# Mutating a nanobody against a Loigolactobacillus dienelactone hydrolase domain-containing protein

The surface this nanobody covers combines a helical face, where leucines lie among charged side chains, with neighbouring loops. It belongs to a dienelactone hydrolase domain-containing protein from Loigolactobacillus, and the sequence shown may be a single domain.

Target sequence: MYVGYFDSFYDLPQLNKHLRCHWRAYYPAKKVGIKAPIAAGKFPLILTLNLPADCGQILAAAGNIVCQLQFPQRHATTPNDYPQWLAEHPRLVAANKQAVKQSLLVIEQLLSPHQINSAPLQAHIRPQQVGACGYGFGGSVALELLRRSHLIMAASGATSYLASQKWASPCEQPQLLIQSPAKPGLSPIFKRARKRAYLYTTPQLTPAKLTTLSRSFFAASFAHQPFDFAQLF

Starting nanobody: QVQLAESGGGLVQPGGSLRLSCSASGGTFRIFEMGWYRQAPGKQRELVASIFIFLRPRTNYADSVKGRFTISRDNVEKRVYLEMNNLKPEDTAVYYCNADSFSGDYWGQGTQVTVSS

Structure prediction before any mutation:
């Protein structure tokens, strides 16, 4: 599919009276380019978190509306004992929650029929098919989004941690967990999962790898089908 | 400036029931999540139950209360209830209401729940 894009923003005074959240849309379009007319029909919404532009374009070419957000990068040790690790990282946990709040407000605005800054997209979003896809700190945010709202139908994260007090919460929605063997901080998350959790461990933890797996993962999840790793390898 | 009011605590026999209520007042704010925490003497405050109320509600429970306690909200997003059934002596604690807004985090002063013969 051809991909169109545009840049926009929402003012989010609920979080901070001076907060302007910049975002970019990538979407299936009738032709390539900036502000190109959106293709006919309705599409799932995927929020990408700390992913580069080419990842958003790939997901949009696959038939999704993409909203790209960027947060400051955050580095941390790899968790082994989550309760202790979370207690030792209170600033990271707070930052993760603030990014989750920001992401949810952006989704609310994107789904609002009255928001002018996203007016071209609103009629073309399937509000029951919302996903989150994130890298590094963005991966931790994506996985917490899934735990906090049933609006998020599926999430994928390529990261070494989940900086959330909801780490142990039951999660029945599909989740794709991608980690490196050197930093297996998602293994405790996977061990607690009961349904439709997928763990992929790779020494090459990159945004490109996340995007390739996530494209197939979201297609399966939005179709209520199991995700099949074997077809990707 | 935001104030939380808890009510419904008291003394109850083992196996009994109580219903806690919490309301938020003061200022303009939008609630992200509300919940109940408890603290027994000599122990750390622990989560009992929470309800995420932004867009679509989602509940979360401590393992020790699953199936016995139910968190709910009324049609006003600023009020929540905790229905506590089949109460046990180990449920004895001060119960605190928490409201996490998009702009801040707020706590009540607590209500005592005592489960004793």
């Amino acid at each position: 599919m051809y991909v169109g894009y545009f840049d926009s923003f929402y003012d989010l005074p609920q979080l901070n009276k001076h907060l302007r959240c910049h975002w970019r849309a990538y979407y299936p379009a009738k032709k390539v380019g900036i502000k190109a007319p959106i293709a006919a029909g309705k599409f799932p919404l995927i929020l990408t978190l700390n992913l580069p532009a080419d990842c958003g374009q790939i997901l949009a070419a696959a038939g999704n509306i993409v909203c790209q957000l960027q947060f400051p990068q955050r580095h941390a040790t790899t968790p082994n004992d989550y309760p202790q690790w979370l207690a030792e990282h209170p600033r990271l946990v707070a930052a993760n929650k603030q990014a989750v709040k920001q992401s949810l407000l952006v989704i609310e605005q994107l789904l609002s029929p009255h928001q002018i800054n996203s007016a071209p997209l609103q009629a073309h979003i399937r509000p029951q098919q919302v996903g989150a896809c994130g890298y590094g700190f963005g991966g931790s945010v994506a996985l917490e989004l899934l735990r906090r709202s049933h609006l998020i139908m599926a999430a994928s994260g390529a990261t070494s941690y989940l900086a959330s007090q909801k780490w142990a919460s039951p999660c029945e929605q599909p989740q794709l967990l991608i980690q490196s063997p050197a930093k297996p901080g998602l293994s405790p998350i996977f061990k607690r999962a009961r349904k439709r959790a997928y763990l992929y461990t790779t020494p090459q933890l990159t945004p490109a790898k996340l995007t390739t797996l996530s494209r197939s993962f979201f297609a399966a999840s939005f179709a209520h089908q199991p995700f099949d790793f074997a077809q990707l390898f | 400036q935001v104030q939380l009011a808890e009510s419904g605590g008291g003394l109850v026999q083992p196996g009994g029931s109580l219903r806690l209520s919490c309301s938020a007042s003061g200022g303009t704010f939008r609630i992200f999540e509300m919940g109940w925490y408890r603290q027994a003497p000599g122990k750390q405050r622990e989560l009992v139950a929470s309800i995420f109320i932004f867009l679509r509600p989602r509940t979360n429970y401590a393992d020790s209360v699953k199936g016995r306690f139910t968190i709910s909200r009324d049609n006003v997003e600023k009020r929540v209830y905790l229905e506590m059934n089949n109460l046990k002596p180990e449920d004895t604690a001060v119960y605190y209401c928490n409201a996490d807004s998009f702009s801040g985090d707020y706590w009540g002063q607590g209500t005592q729940v005592t489960v004793s013969s």

Numbering is sequential along each chain and follows no antibody scheme. All structures, and all gains and losses described, are computed estimates rather than measurements. Each trial mutates the parent, meaning the best design so far.

## Trial 1: p.Arg56Gly

In CDR2, p.Arg56Gly is expected to help. The binder's Arg56 rests against target His150 and hydrogen-bonds to its backbone, whereas glycine makes a backbone-to-backbone bond with that residue. The adjacent binder Leu55 gains contact with target Leu104 and a backbone hydrogen bond to target Ser149. Glycine's flexibility may let the loop settle closer. This variant becomes the parent.

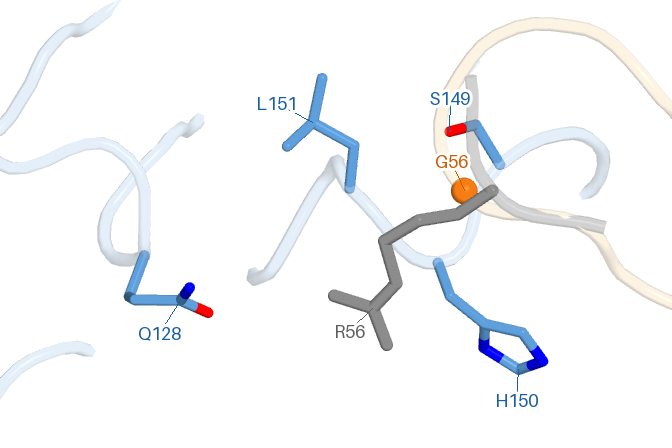
The p.Arg56Gly site beside target Ser149, His150 and Leu151, with the old side chain gray, the new residue orange and target residues blue. Throughout, dashed lines are the polar contacts of just the one model drawn; a bond that most other predictions lack is treated as absent in the text.

## Trial 2: p.Glu33Lys

The CDR1 mutation p.Glu33Lys is expected to hurt greatly. The binder's Glu33 forms salt bridges with target Arg148 and Lys166; with lysine, the nanobody cannot be placed reliably. Reversing the charge probably turns attraction into repulsion. The parent stays.

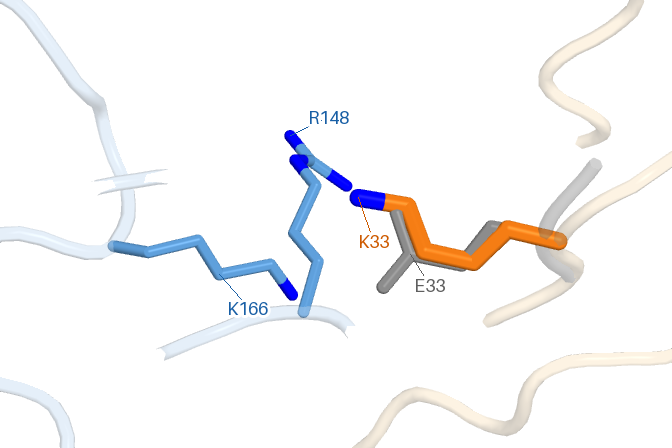
The p.Glu33Lys variant laid onto the parent's pose, near target Arg148 and Lys166.

## Trial 3: p.Leu55Val

Shortening a CDR2 side chain with p.Leu55Val is expected to hurt. The binder's Leu55 touches target Leu104, Glu108 and Leu151, and its backbone bonds to Ser149. Valine keeps only the Leu151 contact, while binder Phe52 loses target Leu104 and Ser149. Though hydrophobic, valine seems too short to span this patch. Leucine is retained.

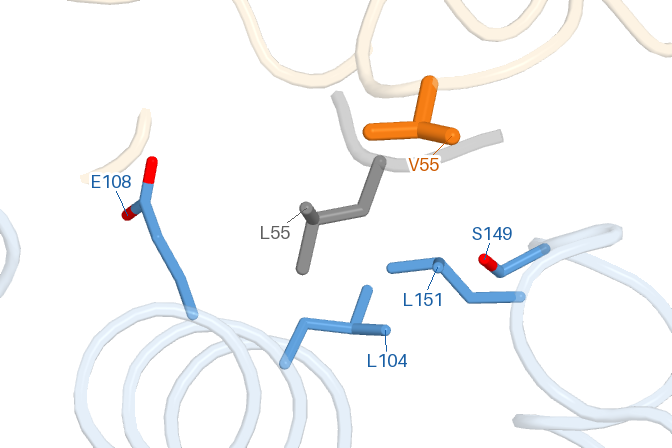
The p.Leu55Val site with target Leu104, Glu108, Ser149 and Leu151.

## Trial 4: p.Gly56Ser and p.Phe102Val

Together, p.Gly56Ser in CDR2 and p.Phe102Val in CDR3 are expected to hurt severely. In the parent, Gly56 bonds to the backbone of target His150, and Phe102 lies against target Gln14, Leu15, Lys101 and Leu105. The variant has no dependable binding arrangement. Serine may restrict the loop, or valine may cover too little of the ring's site; the pair cannot distinguish these causes. Neither is kept.

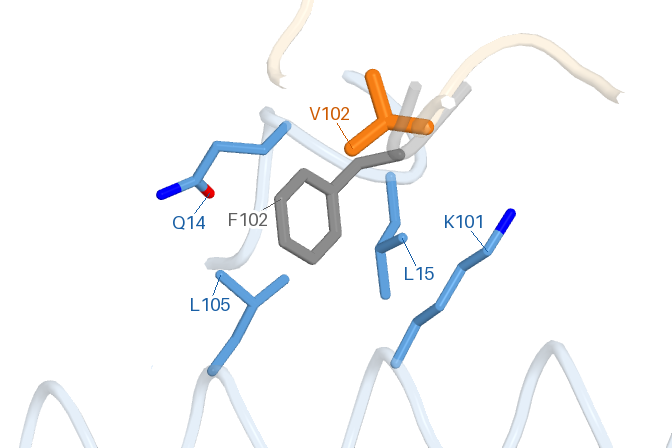
The p.Phe102Val site with target Gln14, Leu15, Lys101 and Leu105.

## Trial 5: p.Phe52Thr and p.Ser103Ala

Combining p.Phe52Thr in CDR2 with p.Ser103Ala in CDR3 is expected to help. The binder's Phe52 contacts target Leu104, Arg148 and Ser149; threonine keeps only Arg148 but adds a hydrogen bond to it. Binder Ser103 grazes target Gln14, whereas alanine bonds to it backbone to backbone. New salt bridges join binder Glu33 to target Lys97 and binder Asp63 to target Arg192.

A small hydroxyl-bearing side chain plausibly suits the arginine, but neither mutation can be credited alone. Both enter the parent.

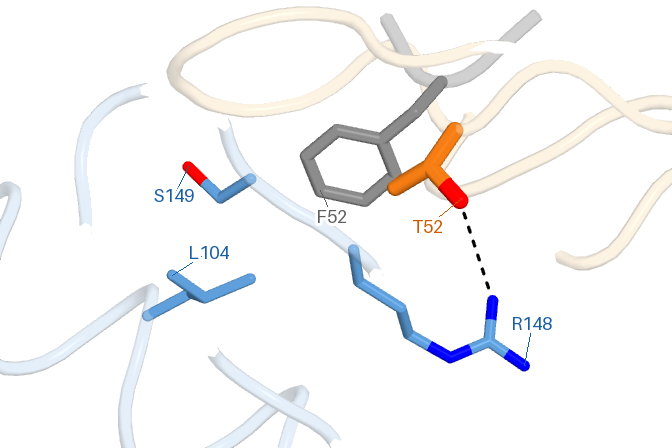
The p.Phe52Thr site with target Leu104, Arg148 and Ser149.

## Trial 6: p.Phe54Tyr and p.Gly56Asn

The CDR2 pair p.Phe54Tyr and p.Gly56Asn is expected to hurt badly. The parent's Phe54 sits against target Leu104, Leu105 and Glu108, and its Gly56 bonds to target His150. No convincing complex emerges for the variant. Tyrosine's hydroxyl may be hard to accommodate, or asparagine may disturb a loop shape that glycine permits. Both are discarded.

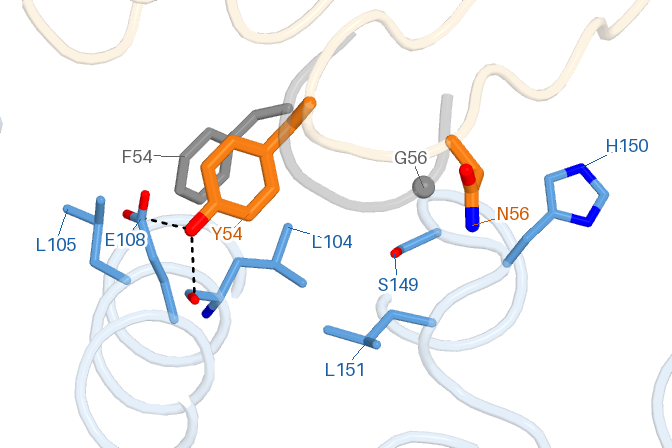
The p.Phe54Tyr and p.Gly56Asn sites with target Leu104, Leu105, Glu108 and His150.

## Trial 7: p.Leu55Glu

Placing an acid in CDR2 with p.Leu55Glu is expected to hurt greatly. The binder's Leu55 now nestles against target Leu104, Ile107, Glu108 and Leu151. With glutamate, the nanobody's position becomes uncertain. A carboxylate here would probably lose hydration among nonpolar side chains and also repel target Glu108. The parent is unchanged.

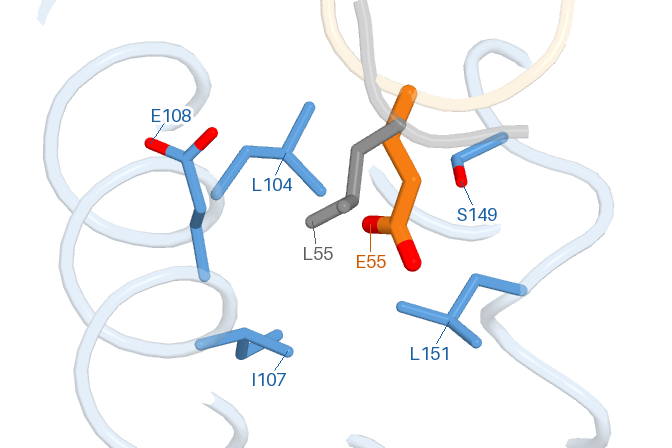
The p.Leu55Glu variant superimposed on the parent's pose, with target Leu104, Ile107, Glu108 and Leu151.

## Trial 8: p.Leu55Lys and p.Ala103Gly

Introducing p.Leu55Lys in CDR2 with p.Ala103Gly in CDR3 is expected to hurt. The binder's Lys55 forms a salt bridge with target Glu108 and keeps the backbone bond to Ser149, but gives up leucine's hydrophobic contacts. Binder Gly103 preserves the backbone bond to target Gln14.

Elsewhere, binder Thr52 no longer rests against target Arg148, binder Phe54 loses target Leu105, and binder Gly56 loses its bond to target His150. The salt bridge seems a poor exchange for close packing, although the glycine mutation may contribute. Neither is adopted.

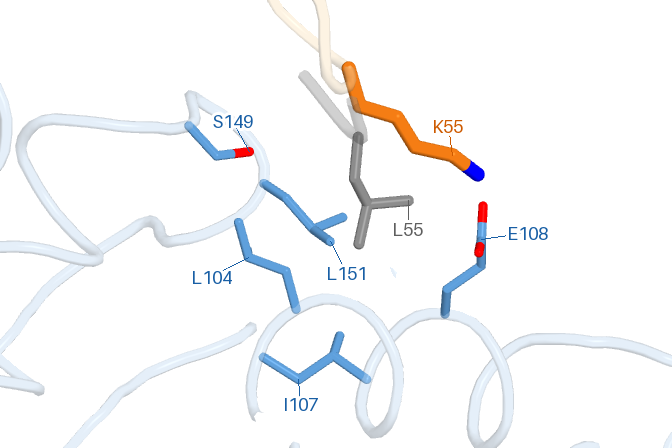
The p.Leu55Lys site with target Leu104, Ile107, Glu108 and Leu151.

## Trial 9: p.Glu33Trp and p.Phe102Met

With p.Glu33Trp in CDR1 and p.Phe102Met in CDR3, the combination is expected to hurt severely. The parent's Glu33 pairs with target Lys97, Arg148 and Lys166, while its Phe102 occupies the site around target Leu15 and Leu105. The variant finds no reliable placement. Tryptophan removes the complementary charge and methionine replaces a flat ring with a flexible chain, so either could be responsible. The parent stands.

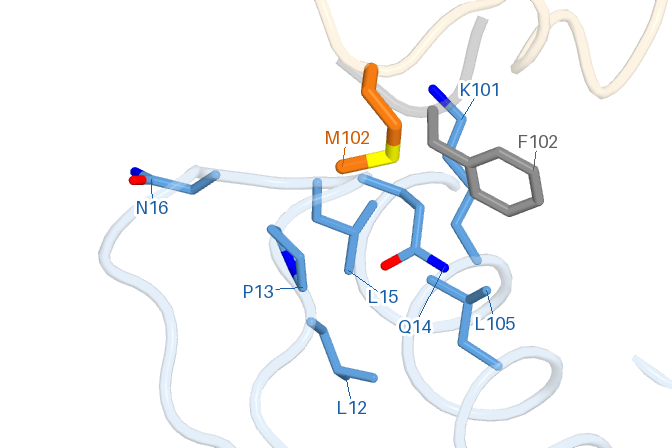
The p.Phe102Met site, with the variant laid onto the parent's pose beside target Gln14, Leu15, Lys101 and Leu105.

## Trial 10: p.Ser101Glu and p.Ala103Ile

Within CDR3, p.Ser101Glu and p.Ala103Ile are jointly expected to hurt. The backbone of binder Ser101 hydrogen-bonds to target Lys101, but glutamate makes no lasting target contact. Binder Ile103 keeps the backbone bond to target Gln14 and adds side-chain contact with it. The larger residues may shift the loop; evidently, an acid near a lysine does not guarantee a salt bridge. Both are dropped.

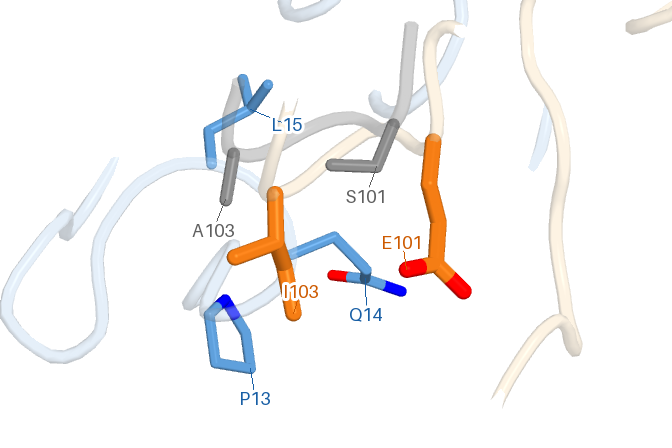
The p.Ser101Glu and p.Ala103Ile sites with target Pro13, Gln14 and Leu15.

## Trial 11: p.Arg58Lys

The conservative CDR2 mutation p.Arg58Lys is expected to help. The binder's Arg58 hydrogen-bonds to target Gln173 and the backbones of Leu146, Arg147 and Pro170, while lying along Arg147, Arg148 and His150. Lysine loses the bonds to Arg147 and Pro170, keeps the rest and adds contact with target Ser149. Binder Phe102 also gains a backbone bond to target Lys101.

The slimmer cation may fit more easily, though the contacts do not clearly explain the gain. Lys58 joins the parent.

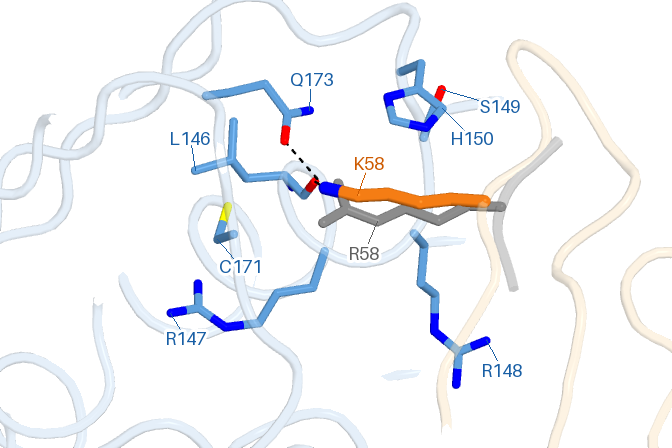
The p.Arg58Lys site with target Leu146 through His150 and Gln173.

## Trial 12: p.Phe54Thr

Removing a CDR2 ring with p.Phe54Thr is expected to hurt greatly. The binder's Phe54 covers target Leu104, Leu105 and Glu108, and with threonine no trustworthy complex is predicted. A small polar side chain probably cannot cover these helix leucines. Phenylalanine stays.

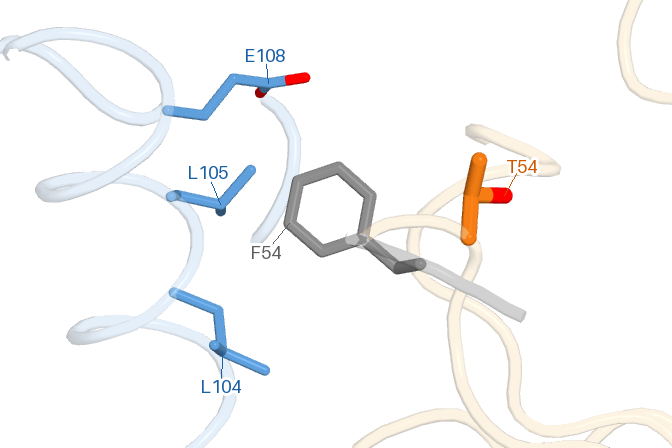
The p.Phe54Thr site with target Leu104, Leu105 and Glu108.

## Trial 13: p.Phe54Leu and p.Phe102Tyr

Pairing p.Phe54Leu in CDR2 with p.Phe102Tyr in CDR3 is expected to hurt badly. Binder Leu54 loses the ring's helix contacts and only brushes target Ser149. Binder Tyr102 retains phenylalanine's neighbours but loses the backbone bond to target Lys101, and binder Thr52 loses its hydrogen bond to target Arg148. The contacts point toward position 54, suggesting that hydrophobicity alone is insufficient there, but tyrosine may share the cost. Neither is kept.

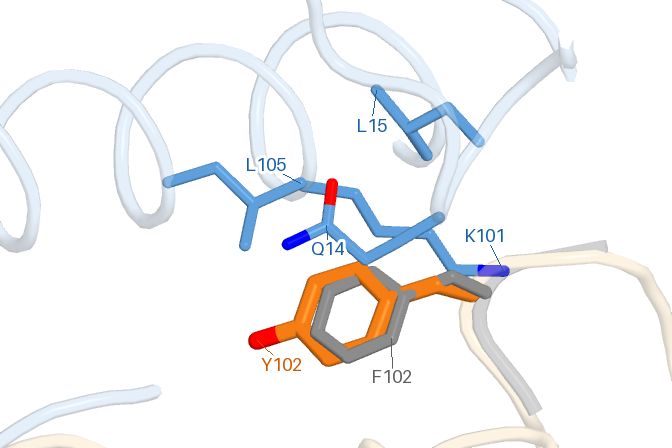
The p.Phe102Tyr site with target Gln14, Leu15, Lys101 and Leu105.

## Trial 14: p.Lys58Gln

Neutralizing a CDR2 charge with p.Lys58Gln is expected to hurt. Binder Gln58 keeps lysine's packing and its bond to the backbone of target Leu146. It adds hydrogen bonds to target Arg147 and His150 but loses the one to Gln173. That bond or the positive charge, both shared by arginine and lysine, may matter more than the additions. Lysine remains.

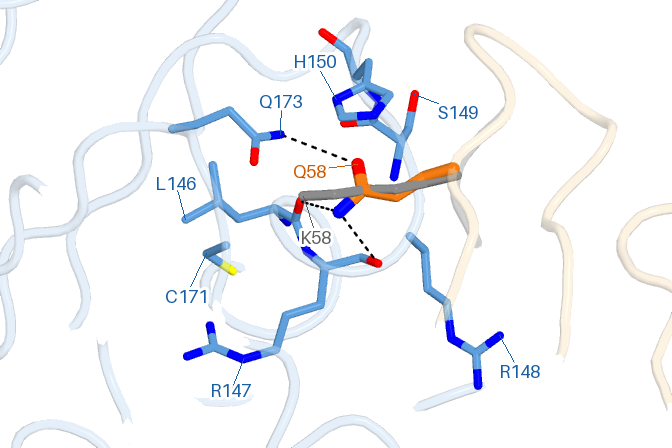
The p.Lys58Gln site with target Leu146, Arg147, His150 and Gln173.

## Trial 15: p.Leu55Asn

In CDR2, p.Leu55Asn is expected to hurt. Of leucine's target partners, binder Asn55 retains only Leu151. Binder Gly56 loses its bond to target His150, although binder Arg30 gains one to target Gln14. Asparagine resembles leucine in shape, but its amide probably suits this nonpolar patch poorly. The parent is retained.

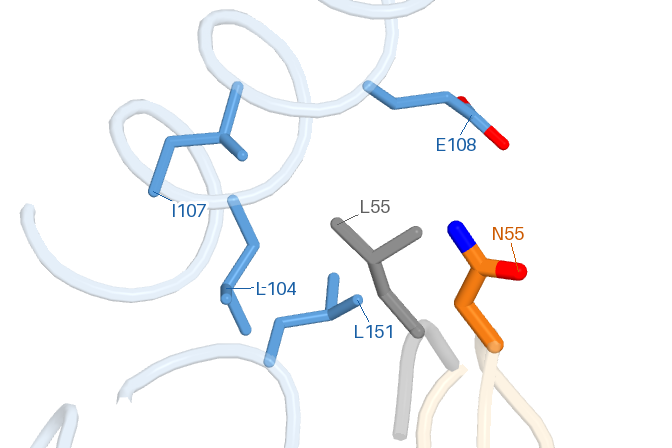
The p.Leu55Asn site with target Leu104, Ile107, Glu108 and Leu151.

## Trial 16: p.Ser50Trp and p.Lys58Gly

The CDR2 mutations p.Ser50Trp and p.Lys58Gly together are expected to hurt severely. Binder Trp50 leans on target Lys166, replacing serine's hydrogen bond. Binder Gly58 gives up lysine's network and merely grazes target His150. Binder Phe32 and Glu33 both lose target Lys97, and binder Thr52 loses its hydrogen bond to target Arg148. Added bulk, the vacated lysine site or both may displace the nanobody. Neither is carried forward.

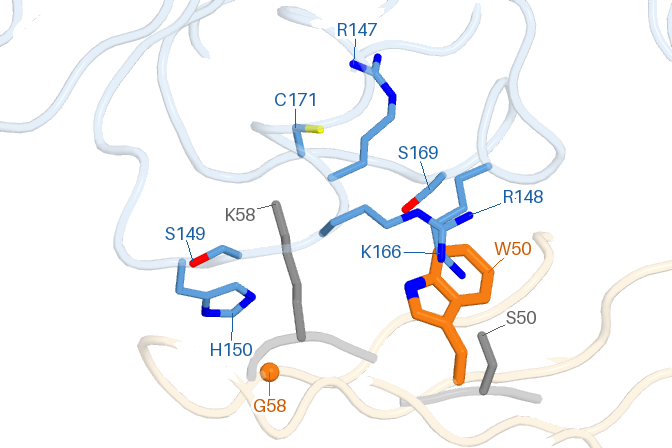
The p.Ser50Trp and p.Lys58Gly sites with target Arg147, Arg148, His150 and Lys166.

## The resulting design

The best design comes from trial 11 and carries p.Phe52Thr, p.Arg56Gly, p.Arg58Lys and p.Ser103Ala. It is predicted to be much better than the starting nanobody, with moderate confidence in its interface.

Final nanobody: QVQLAESGGGLVQPGGSLRLSCSASGGTFRIFEMGWYRQAPGKQRELVASITIFLGPKTNYADSVKGRFTISRDNVEKRVYLEMNNLKPEDTAVYYCNADSFAGDYWGQGTQVTVSS

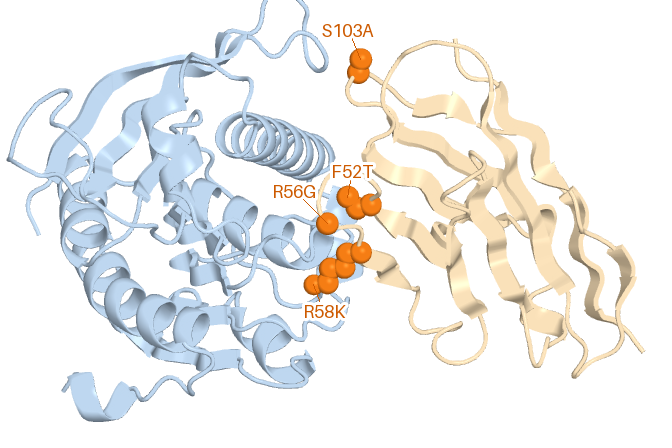
The whole final complex, with the target pale blue, the binder pale orange and side chains that differ from the start as orange spheres.

## What this target wants from a binder

The predictions favor hydrophobic coverage of the target's helical face: an aromatic ring at binder position 54 over target Leu104 and Leu105, and leucine at binder position 55 reaching target Ile107 and Leu151. Binder Phe102 covers target Leu15 and Leu105, although it is never mutated alone.

Around this core, they favor an acid at binder position 33 facing target Lys97, Arg148 and Lys166, glycine at binder position 56 beside target His150, and lysine at binder position 58 bonding to target Leu146 and Gln173. The binder's small Thr52 and Ala103 are favored as a pair.

The predictions argue against reversing the charge at binder position 33, putting a small polar residue at 54, using shorter, polar or charged residues at 55, and removing the charge at 58. An added hydrogen bond or salt bridge does not by itself improve predicted binding when existing contacts are lost with it.